Mutating a minibinder against a cytochrome c domain protein

The target, a cytochrome c domain-containing protein from a Nitrospirota bacterium: MKKLMFGLVLMLCFSFTASADDVKNGEAIFHKKCKACHRLTDGTKVGPGLLGVTKRRSMEWLHRWLQNPKGMIKSGDPIAVALKKKYKKTMRKLKEMQTEQNRKDIIAFLKQNDSAL

The starting minibinder, 92 residues long: SLSEEERRERLGDAVQDFSRYLRRAMRRGGVSARRRRMMRRALRLLRQMRQHPDRPSARRSIFRIIDVFDEDDEEDDEEAFDHELRILLILN

Predicted starting complex, target first:
């Protein structure tokens, strides 16, 4: 009886598997930090509409862009430079986007937005 | 209408709060001359928004404030950005 409970506790301690991406957290971040400048459709606001963005950009590119947009422009990334030229504004570096899980969560939300394409 | 009066009241509050933040921020030690100049320009644009609170004029002013901070140095000011977002959301 007590030895079986030891095994159960050890199984709980091995629950270090990566959490599933949290679309609701991604949506909350978008609502607070992104929707003022971005539509989820293809229409421009301050910046581009985000419909289809997860199909146009690699996951690696999205992670880099969300983490440090100014850095990507300075590095000469062709897409980042073209975006600055077209919209005349630099997307701000957000504290929320310095956490990998938060980037995964907002990307998951954007994938959900793109799922009907 | 009632929603337009509420929008103008919320805009006035947001402009006042952002102006108060910028004045306090400029008084902190270690603020560079460049950053102080940017904050003073943003304050002038906020005064213009207060004087011309109609949606088209206010939108022109907030986009110019965004442009001021787009020229900022390496360290982003998250609290200033939150004030910009508040105003943008009111004017959407």
């Amino acid at each position: 009886m007590k030895k079986l409970m030891f095994g159960l506790v050890l199984m709980l301690c091995f629950s270090f598997t990566a959490s599933a991406d949290d679309v609701k957290n991604g949506e909350a971040i978008f609502h607070k930090k992104c929707k003022a400048c971005h539509r989820l459709t293809d229409g421009t606001k301050v910046g581009p509409g985000l419909l289809g963005v997860t199909k146009r950009r690699s996951m690696e590119w999205l992670h880099r862009w969300l983490q440090n947009p100014k850095g990507m422009i300075k590095s000469g990334d062709p897409i980042a430079v073209a975006l600055k030229k077209k919209y005349k504004k630099t997307m701000r570096k957000l504290k929320e986007m310095q956490t990998e899980q938060n980037r995964k969560d907002i990307i998951a939300f954007l994938k959900q937005n793109d799922s009907a394409l | 209408s009632l929603s337009e009066e509420e929008r103008r009241e919320r805009l006035g509050d947001a402009v006042q709060d952002f102006s108060r933040y910028l004045r306090r921020a400029m008084r902190r030690g270690g603020v560079s001359a460049r950053r102080r100049r940017m904050m003073r320009r943003a304050l002038r644009l906020l005064r213009q928004m207060r004087q011309h609170p109609d949606r088209p004029s206010a939108r022109r002013s907030i986009f110019r404030i965004i442009d001021v901070f787009d020229e900022d140095d390496e360290e982003d000011d998250e609290e200033a950005f939150d004030h910009e977002l508040r105003i943008l959301l009111i004017l959407n």

The target site is rich in positive charge, with Lys33, Lys35, Lys70, Lys84 and Lys95 in helices and Lys89, Arg92 and Lys93 in a loop. Ala36, Val46 and Leu94 offer nonpolar surface. The binder meets this site with helix 3, helix 4 and the loop between them. All structures and binding outcomes here are computed rather than measured. Each mutant is compared with the parent, the best design up to that point.

Val68→Ala probably leaves the binder holding the target more tightly. Neither side chain makes steady target contact from this helix 3 position, so any effect is presumably indirect. Elsewhere, binder Glu78 gains a salt bridge to target Lys33. The mutant becomes the parent.

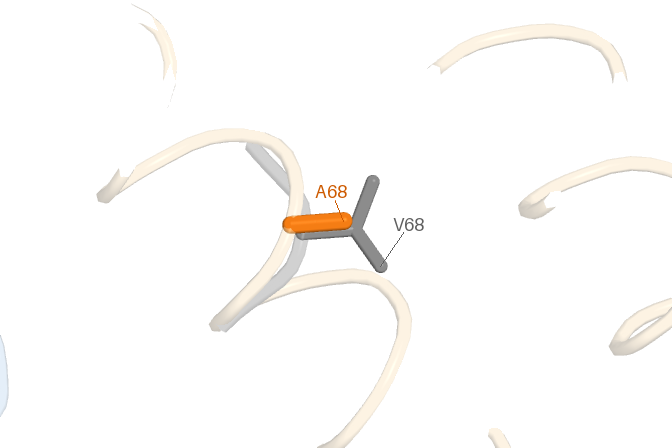
Val68→Ala, with no target residue near enough to draw; close-ups show old side chains in gray, new ones in orange and target residues in blue. Here and below, any dashes link polar atoms that lie close in one sampled model; the text counts only contacts that most of the models share.

The mutant with Phe81→Glu and Glu84→Ala behaves in the model as a severely compromised binder. In the parent's helix 4, Phe81 lies against target Arg92 and Leu94, and Glu84 forms a salt bridge with Arg92. The mutant cannot be placed reliably, so its contacts are unknown, and either change could be responsible.

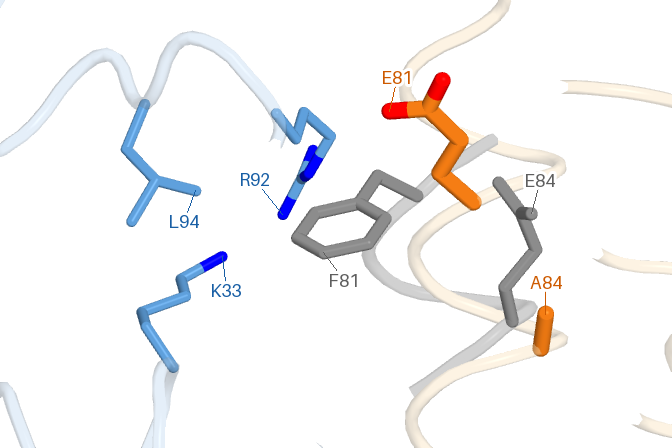
Phe81→Glu and Glu84→Ala, with target Lys33, Arg92 and Leu94.

With Glu84→Tyr and Leu89→Asp, predicted engagement of the target wanes sharply. Tyr84 hydrogen-bonds to target Arg92 but cannot balance its charge. Near the end of helix 4, Asp89 trades leucine's packing against target Lys35 and Ala36 for a salt bridge to Lys35. A new charge pair evidently does not guarantee a better design.

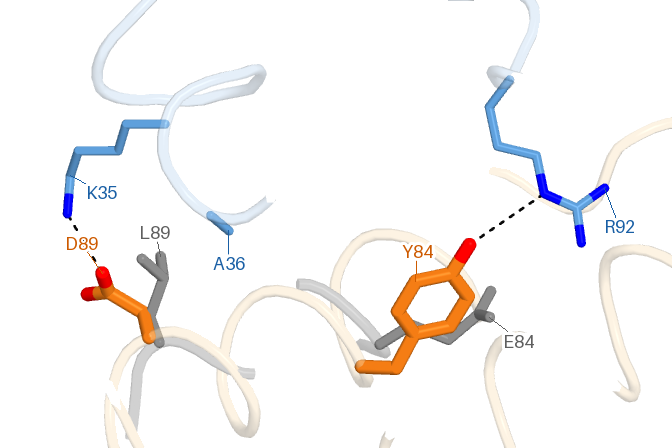
Glu84→Tyr and Leu89→Asp, with target Lys35, Ala36 and Arg92.

Against the parent, Phe63→Leu with Phe81→Gln likely loses on binding by a wide margin. Leu63 in helix 3 still touches target Val46, while Gln81 keeps Arg92 but gives up Leu94. Removing both rings may cost too much packing, though their shares cannot be separated.

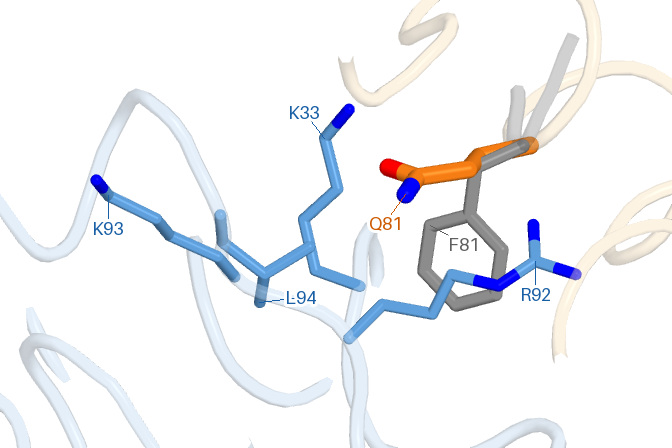
Phe81→Gln, with target Lys33, Arg92, Lys93 and Leu94.

Introduced into the parent, Ile66→Met and Phe81→Thr produce a predicted gain in binding. Met66 in helix 3 preserves isoleucine's packing against target Lys89 and its backbone hydrogen bond to Arg92. Thr81 touches Arg92 without reaching Leu94, so that contact is dispensable here. Binder Phe63 now also meets target Lys89, perhaps because the helices settle differently. Both mutations are carried forward.

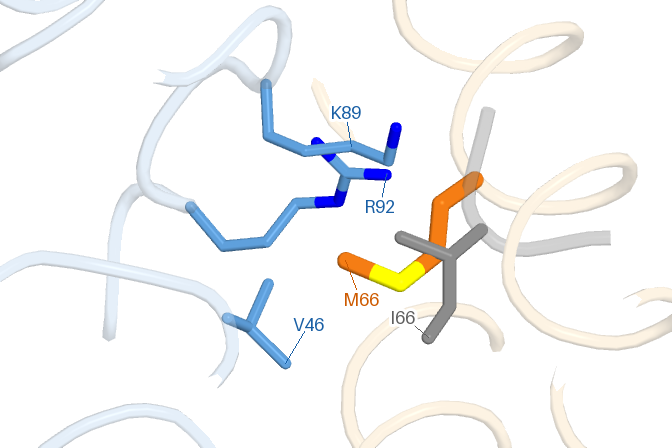
Ile66→Met, with target Val46, Lys89 and Arg92.

Met66→Ile with Asp70→Asn: a much worse binder, by prediction. Ile66 touches target Arg92 and loses Lys89. In the parent, Asp70 of helix 3 forms salt bridges with target Lys84 and Arg92. Asparagine is similar in shape and keeps a hydrogen bond to the target's Thr90 backbone, but being neutral it forfeits the bridges. The lost charge is a plausible cause, although the reversion at 66 may contribute.

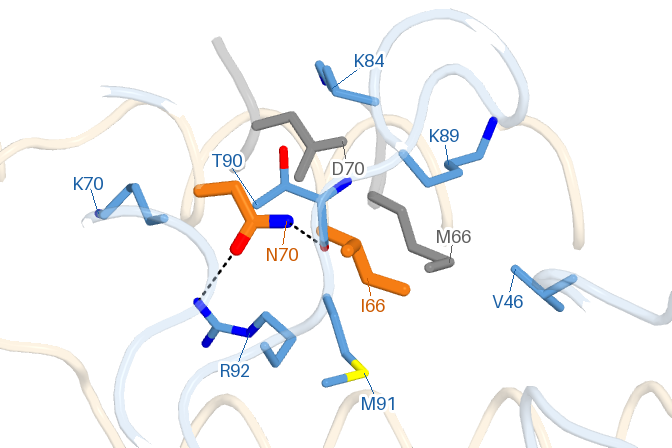
Met66→Ile and Asp70→Asn, with target residues including Lys84, Lys89, Thr90 and Arg92.

Asp72→Leu with Asp82→Glu probably tightens binding. Loop residue Asp72 only grazes target Lys70, whereas Leu72 hydrogen-bonds to it through the backbone, as binder Glu74 now does too. In helix 4, the longer Glu82 keeps the salt bridge to target Lys33, though it lies near the like-charged Glu96. A better-seated loop may explain the result, and the pair joins the parent.

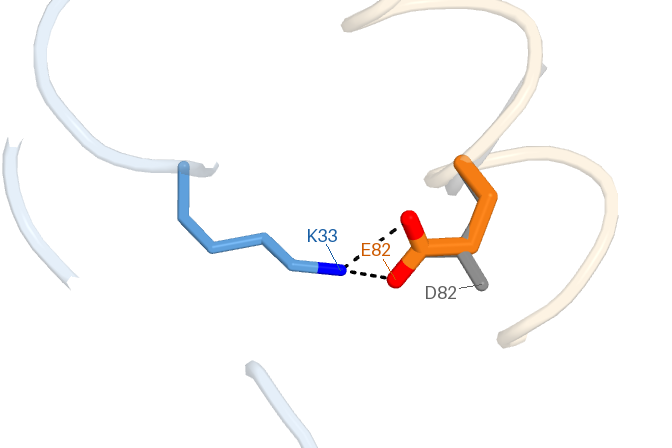
Asp82→Glu, with target Lys33.

The mutant with Asp67→Phe and Glu74→Asp behaves as a weaker binder in the prediction. Phe67 in helix 3 rests against target Lys88 and Lys89, replacing a salt bridge to Lys89. In the loop, both Asp74 and Leu72 lose their backbone hydrogen bonds to target Lys70. The added packing apparently does not make up for the lost polar contacts.

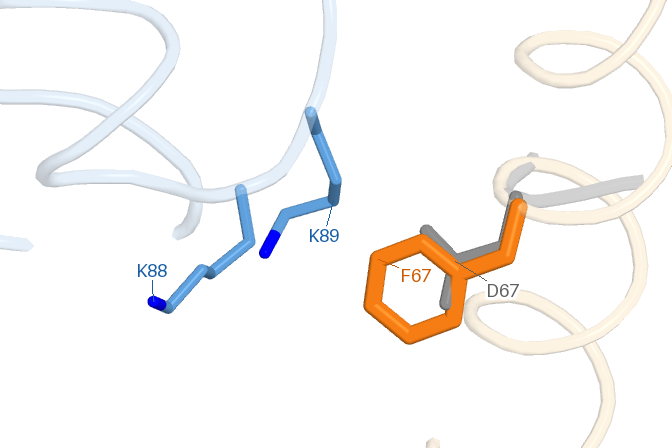
Asp67→Phe, with target Lys88 and Lys89.

Modelled engagement of the target declines with Asp67→Glu and Asn92→Ala. Glu67 retains the bridge to target Lys89 and also touches Lys88. At the binder's last residue, alanine gives up most of asparagine's contact with target Lys45. Binder Leu72 again loses its bond to target Lys70, so keeping the charge at 67 does not preserve the whole interface.

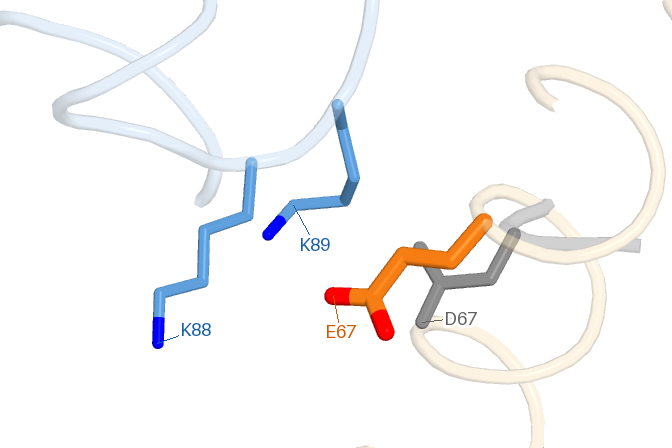
Asp67→Glu, with target Lys88 and Lys89.

Against the parent, Phe63→His with Glu78→Ile likely loses heavily on binding. The binder adopts a different pose. Position 63 leaves target Val46 and Lys89 for Lys74, and position 78 in helix 4 abandons its salt bridge to Lys95 and lands by Thr90. The more polar histidine may suit Val46 poorly, but neither mutation is tested alone.

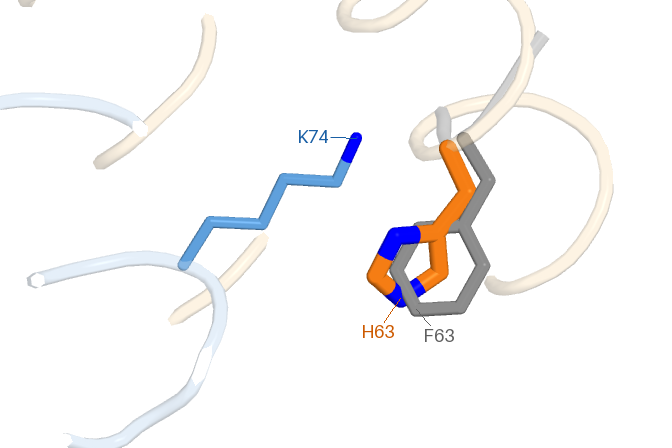
Phe63→His, with target Lys74 and the old binder laid onto the new pose.

Introduced into the parent, Phe69→Ser and Glu78→Phe produce no net change in predicted binding. Position 69 in helix 3 only brushes target Lys70 and Arg92 with either side chain. Phe78 spreads across target Lys93, Leu94, Lys95 and Gln98 in place of the Lys95 salt bridge. Lysines have long hydrocarbon stems, which a ring can lie against. The parent stays.

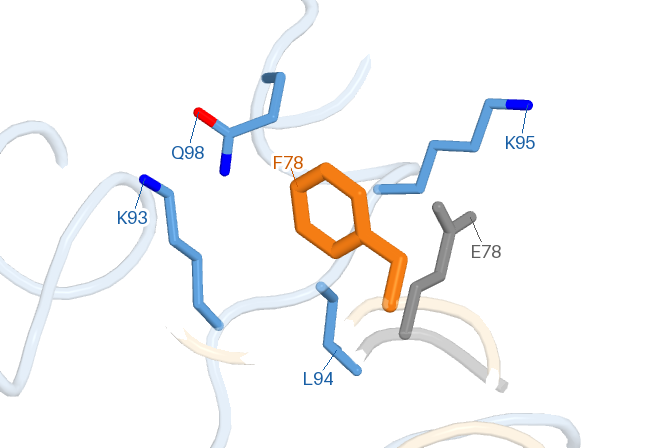
Glu78→Phe, with target Lys93, Leu94, Lys95 and Gln98.

Thr81→Phe with Glu84→Met: a far poorer binder in the model. Both parent residues contact target Arg92, and the mutations add bulk beside it while removing its acidic partner at 84. No dependable pose emerges, so there are no new contacts to interpret.

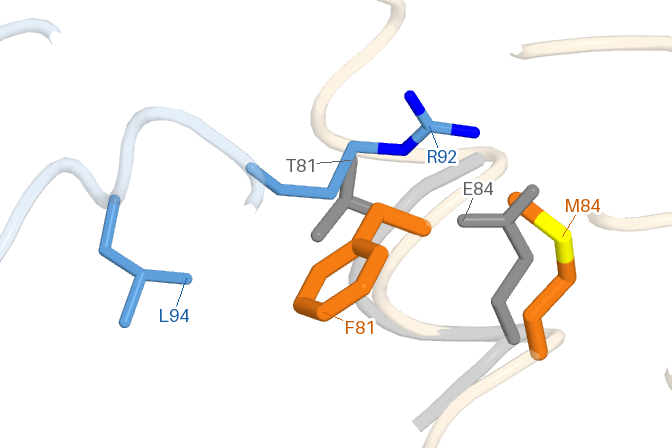
Thr81→Phe and Glu84→Met, with target Arg92 and Leu94.

Thr81→Asn with Leu89→Ile probably leaves binding about as tight as before. Asn81 stays against target Arg92 and adds a hydrogen bond to the Lys93 backbone. Ile89 only skims target Lys32 and Ala36, where leucine sits against Lys35 and Ala36. A gain and a loss may cancel, or both changes may be neutral. Neither is kept.

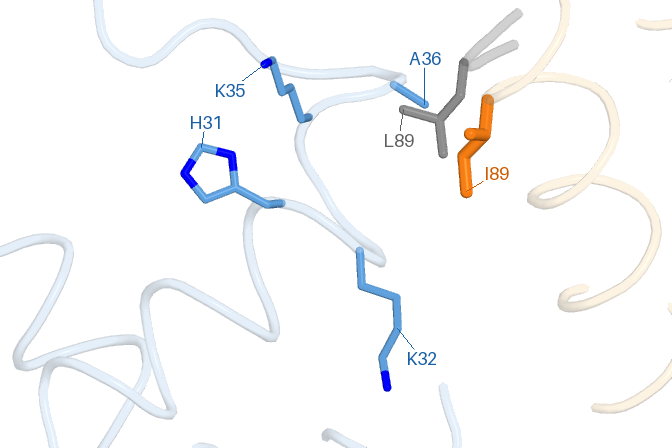
Leu89→Ile, with target His31, Lys32, Lys35 and Ala36.

The mutant carrying Glu84→Tyr and Leu85→Arg is modelled as a badly compromised binder. Tyr84 again replaces the salt bridge to target Arg92 with a hydrogen bond. In helix 4, Leu85 lies against target Lys33. Arg85 reaches further, to Lys32 and Ala36, but brings positive charge close to Lys33. Both changes look electrostatically unfavorable on this basic surface.

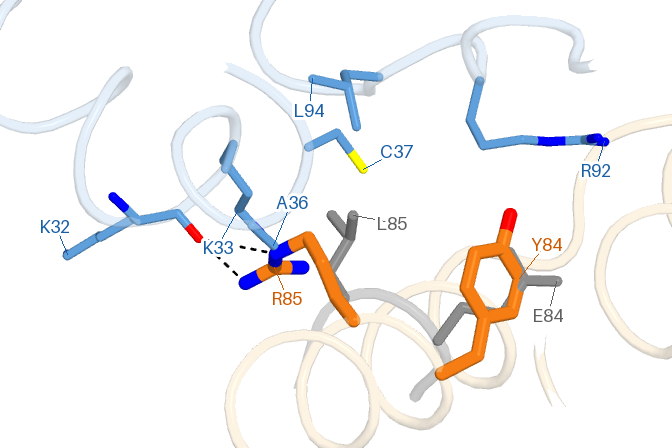
Glu84→Tyr and Leu85→Arg, with target Lys32, Lys33, Ala36 and Arg92 among the residues drawn.

With Glu84→Ser alone, predicted engagement falls steeply. The short, neutral serine makes no steady target contact, so the Arg92 bridge is gone, and binder Phe63 and Met66 also slip off target Lys89. This single mutation shows that Glu84 matters in its own right, and suggests a shared cause for the earlier losses involving it.

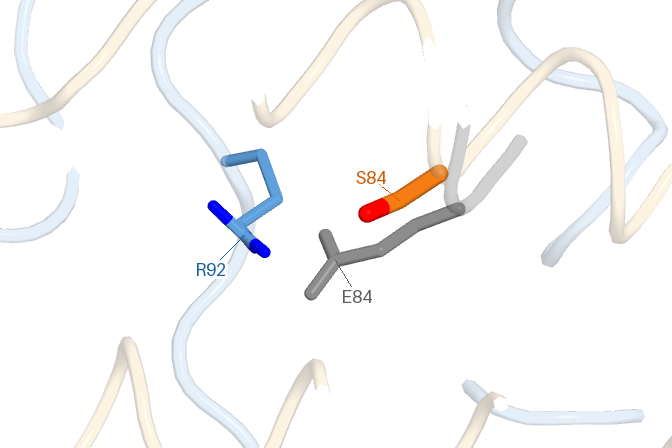
Glu84→Ser, with target Arg92.

Against the parent, Asp70→Tyr with Glu78→Arg likely loses a great deal of binding. The mutant has no trustworthy pose. Tyrosine cannot reproduce Asp70's salt bridges to target Lys84 and Arg92, and arginine reverses the charge that faced target Lys95. Either change could upset the docking.

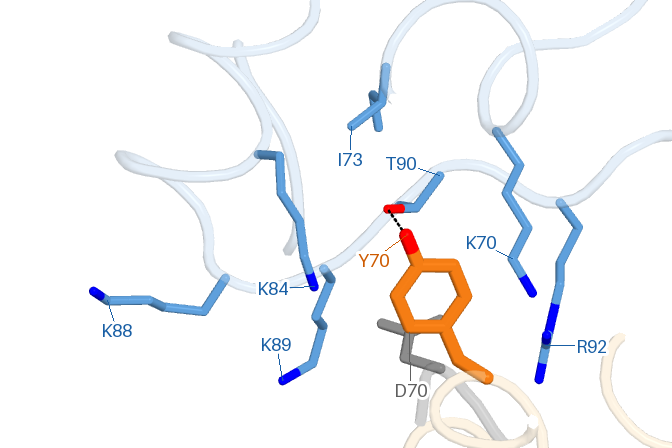
Asp70→Tyr, with target residues including Lys84, Thr90 and Arg92.

Introduced alone into the parent, Thr81→Phe produces a large predicted loss in binding. The ring regains target Leu94 alongside Arg92, yet binder Met66 loses its backbone bond to target Arg92, and binder Asp70 its bridge to target Lys84. The bulky side chain, although present in the starting design, may now keep the rest of the interface from seating properly.

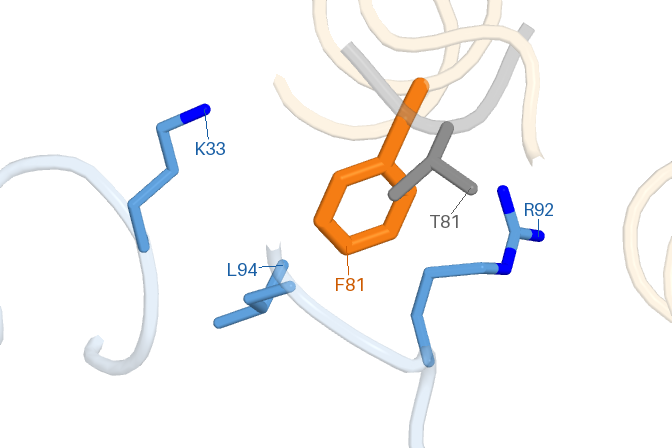
Thr81→Phe, with target Lys33, Arg92 and Leu94.

Glu74→Val with Glu78→Tyr: a better binder, as computed. Val74 gives up the backbone bond to target Lys70 and has no steady contact. Tyr78 exchanges the Lys95 salt bridge for broad packing across target Lys93, Leu94 and Lys95, while binder Asp76 switches its bridge from target Lys70 to Lys93. The ring may help, but the similar Phe78 only tied when paired with Ser69, so the credit belongs to the pair. This mutant becomes the parent.

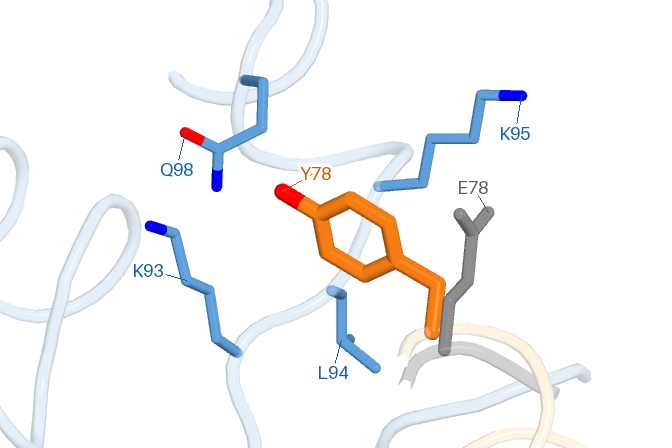
Glu78→Tyr, with target Lys93, Leu94, Lys95 and Gln98.

Tyr78→Glu with Glu84→Gln probably loosens binding. Glu78 touches only target Lys95, and Gln84, nearly glutamate's shape but uncharged, makes only slight contact with Arg92. Further along helix 4, Leu85 and Leu88 lose their packing against target Ala36. The parent is retained.

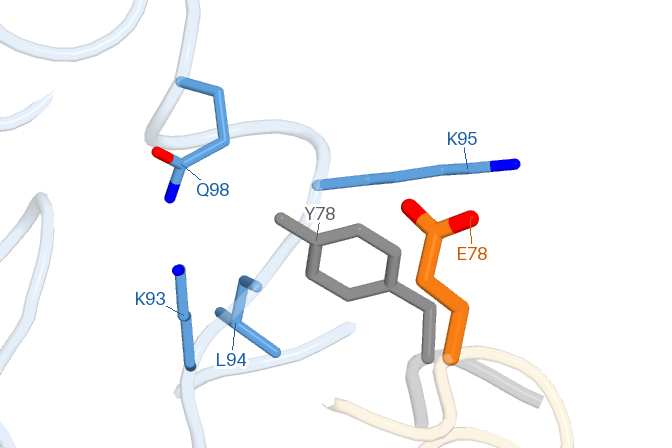
Tyr78→Glu, with target Lys93, Leu94, Lys95 and Gln98.

The best design overall carries Ile66→Met, Val68→Ala, Asp72→Leu, Glu74→Val, Glu78→Tyr, Phe81→Thr and Asp82→Glu. It is predicted to bind far better than the starting design, with a confidently modelled interface.

Its sequence: SLSEEERRERLGDAVQDFSRYLRRAMRRGGVSARRRRMMRRALRLLRQMRQHPDRPSARRSIFRIMDAFDELDVEDDYEATEHELRILLILN

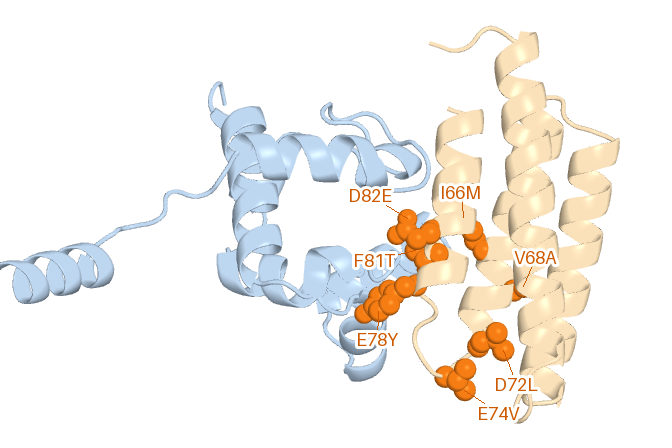
The final complex, with the target in pale blue, the binder in pale orange and side chains that differ from the start as orange spheres.

The predictions favor a binder that meets this basic site with well-placed acids. Glu84, facing target Arg92, has the strongest support, since every mutant replacing it fares worse. Asp70, bridging target Lys84 and Arg92, also appears important, though it is only changed in pairs. Asp67, Asp76 and Glu82 supply further partners for target Lys89, Lys93 and Lys33.

Around these charges, the favored design uses nonpolar and aromatic packing: Phe63 against target Val46 and Lys89, Met66 against Lys89 and Arg92, Tyr78 across Lys93 to Lys95, and leucines 85, 88 and 89 around Ala36. Position 81 is best kept small and polar, as threonine or perhaps asparagine, and some loop acids can be spared. The predictions argue against neutralizing 70 or 84, restoring the ring at 81, replacing Phe63, or placing arginine opposite the target's lysines, with the last two cautions resting on paired mutations.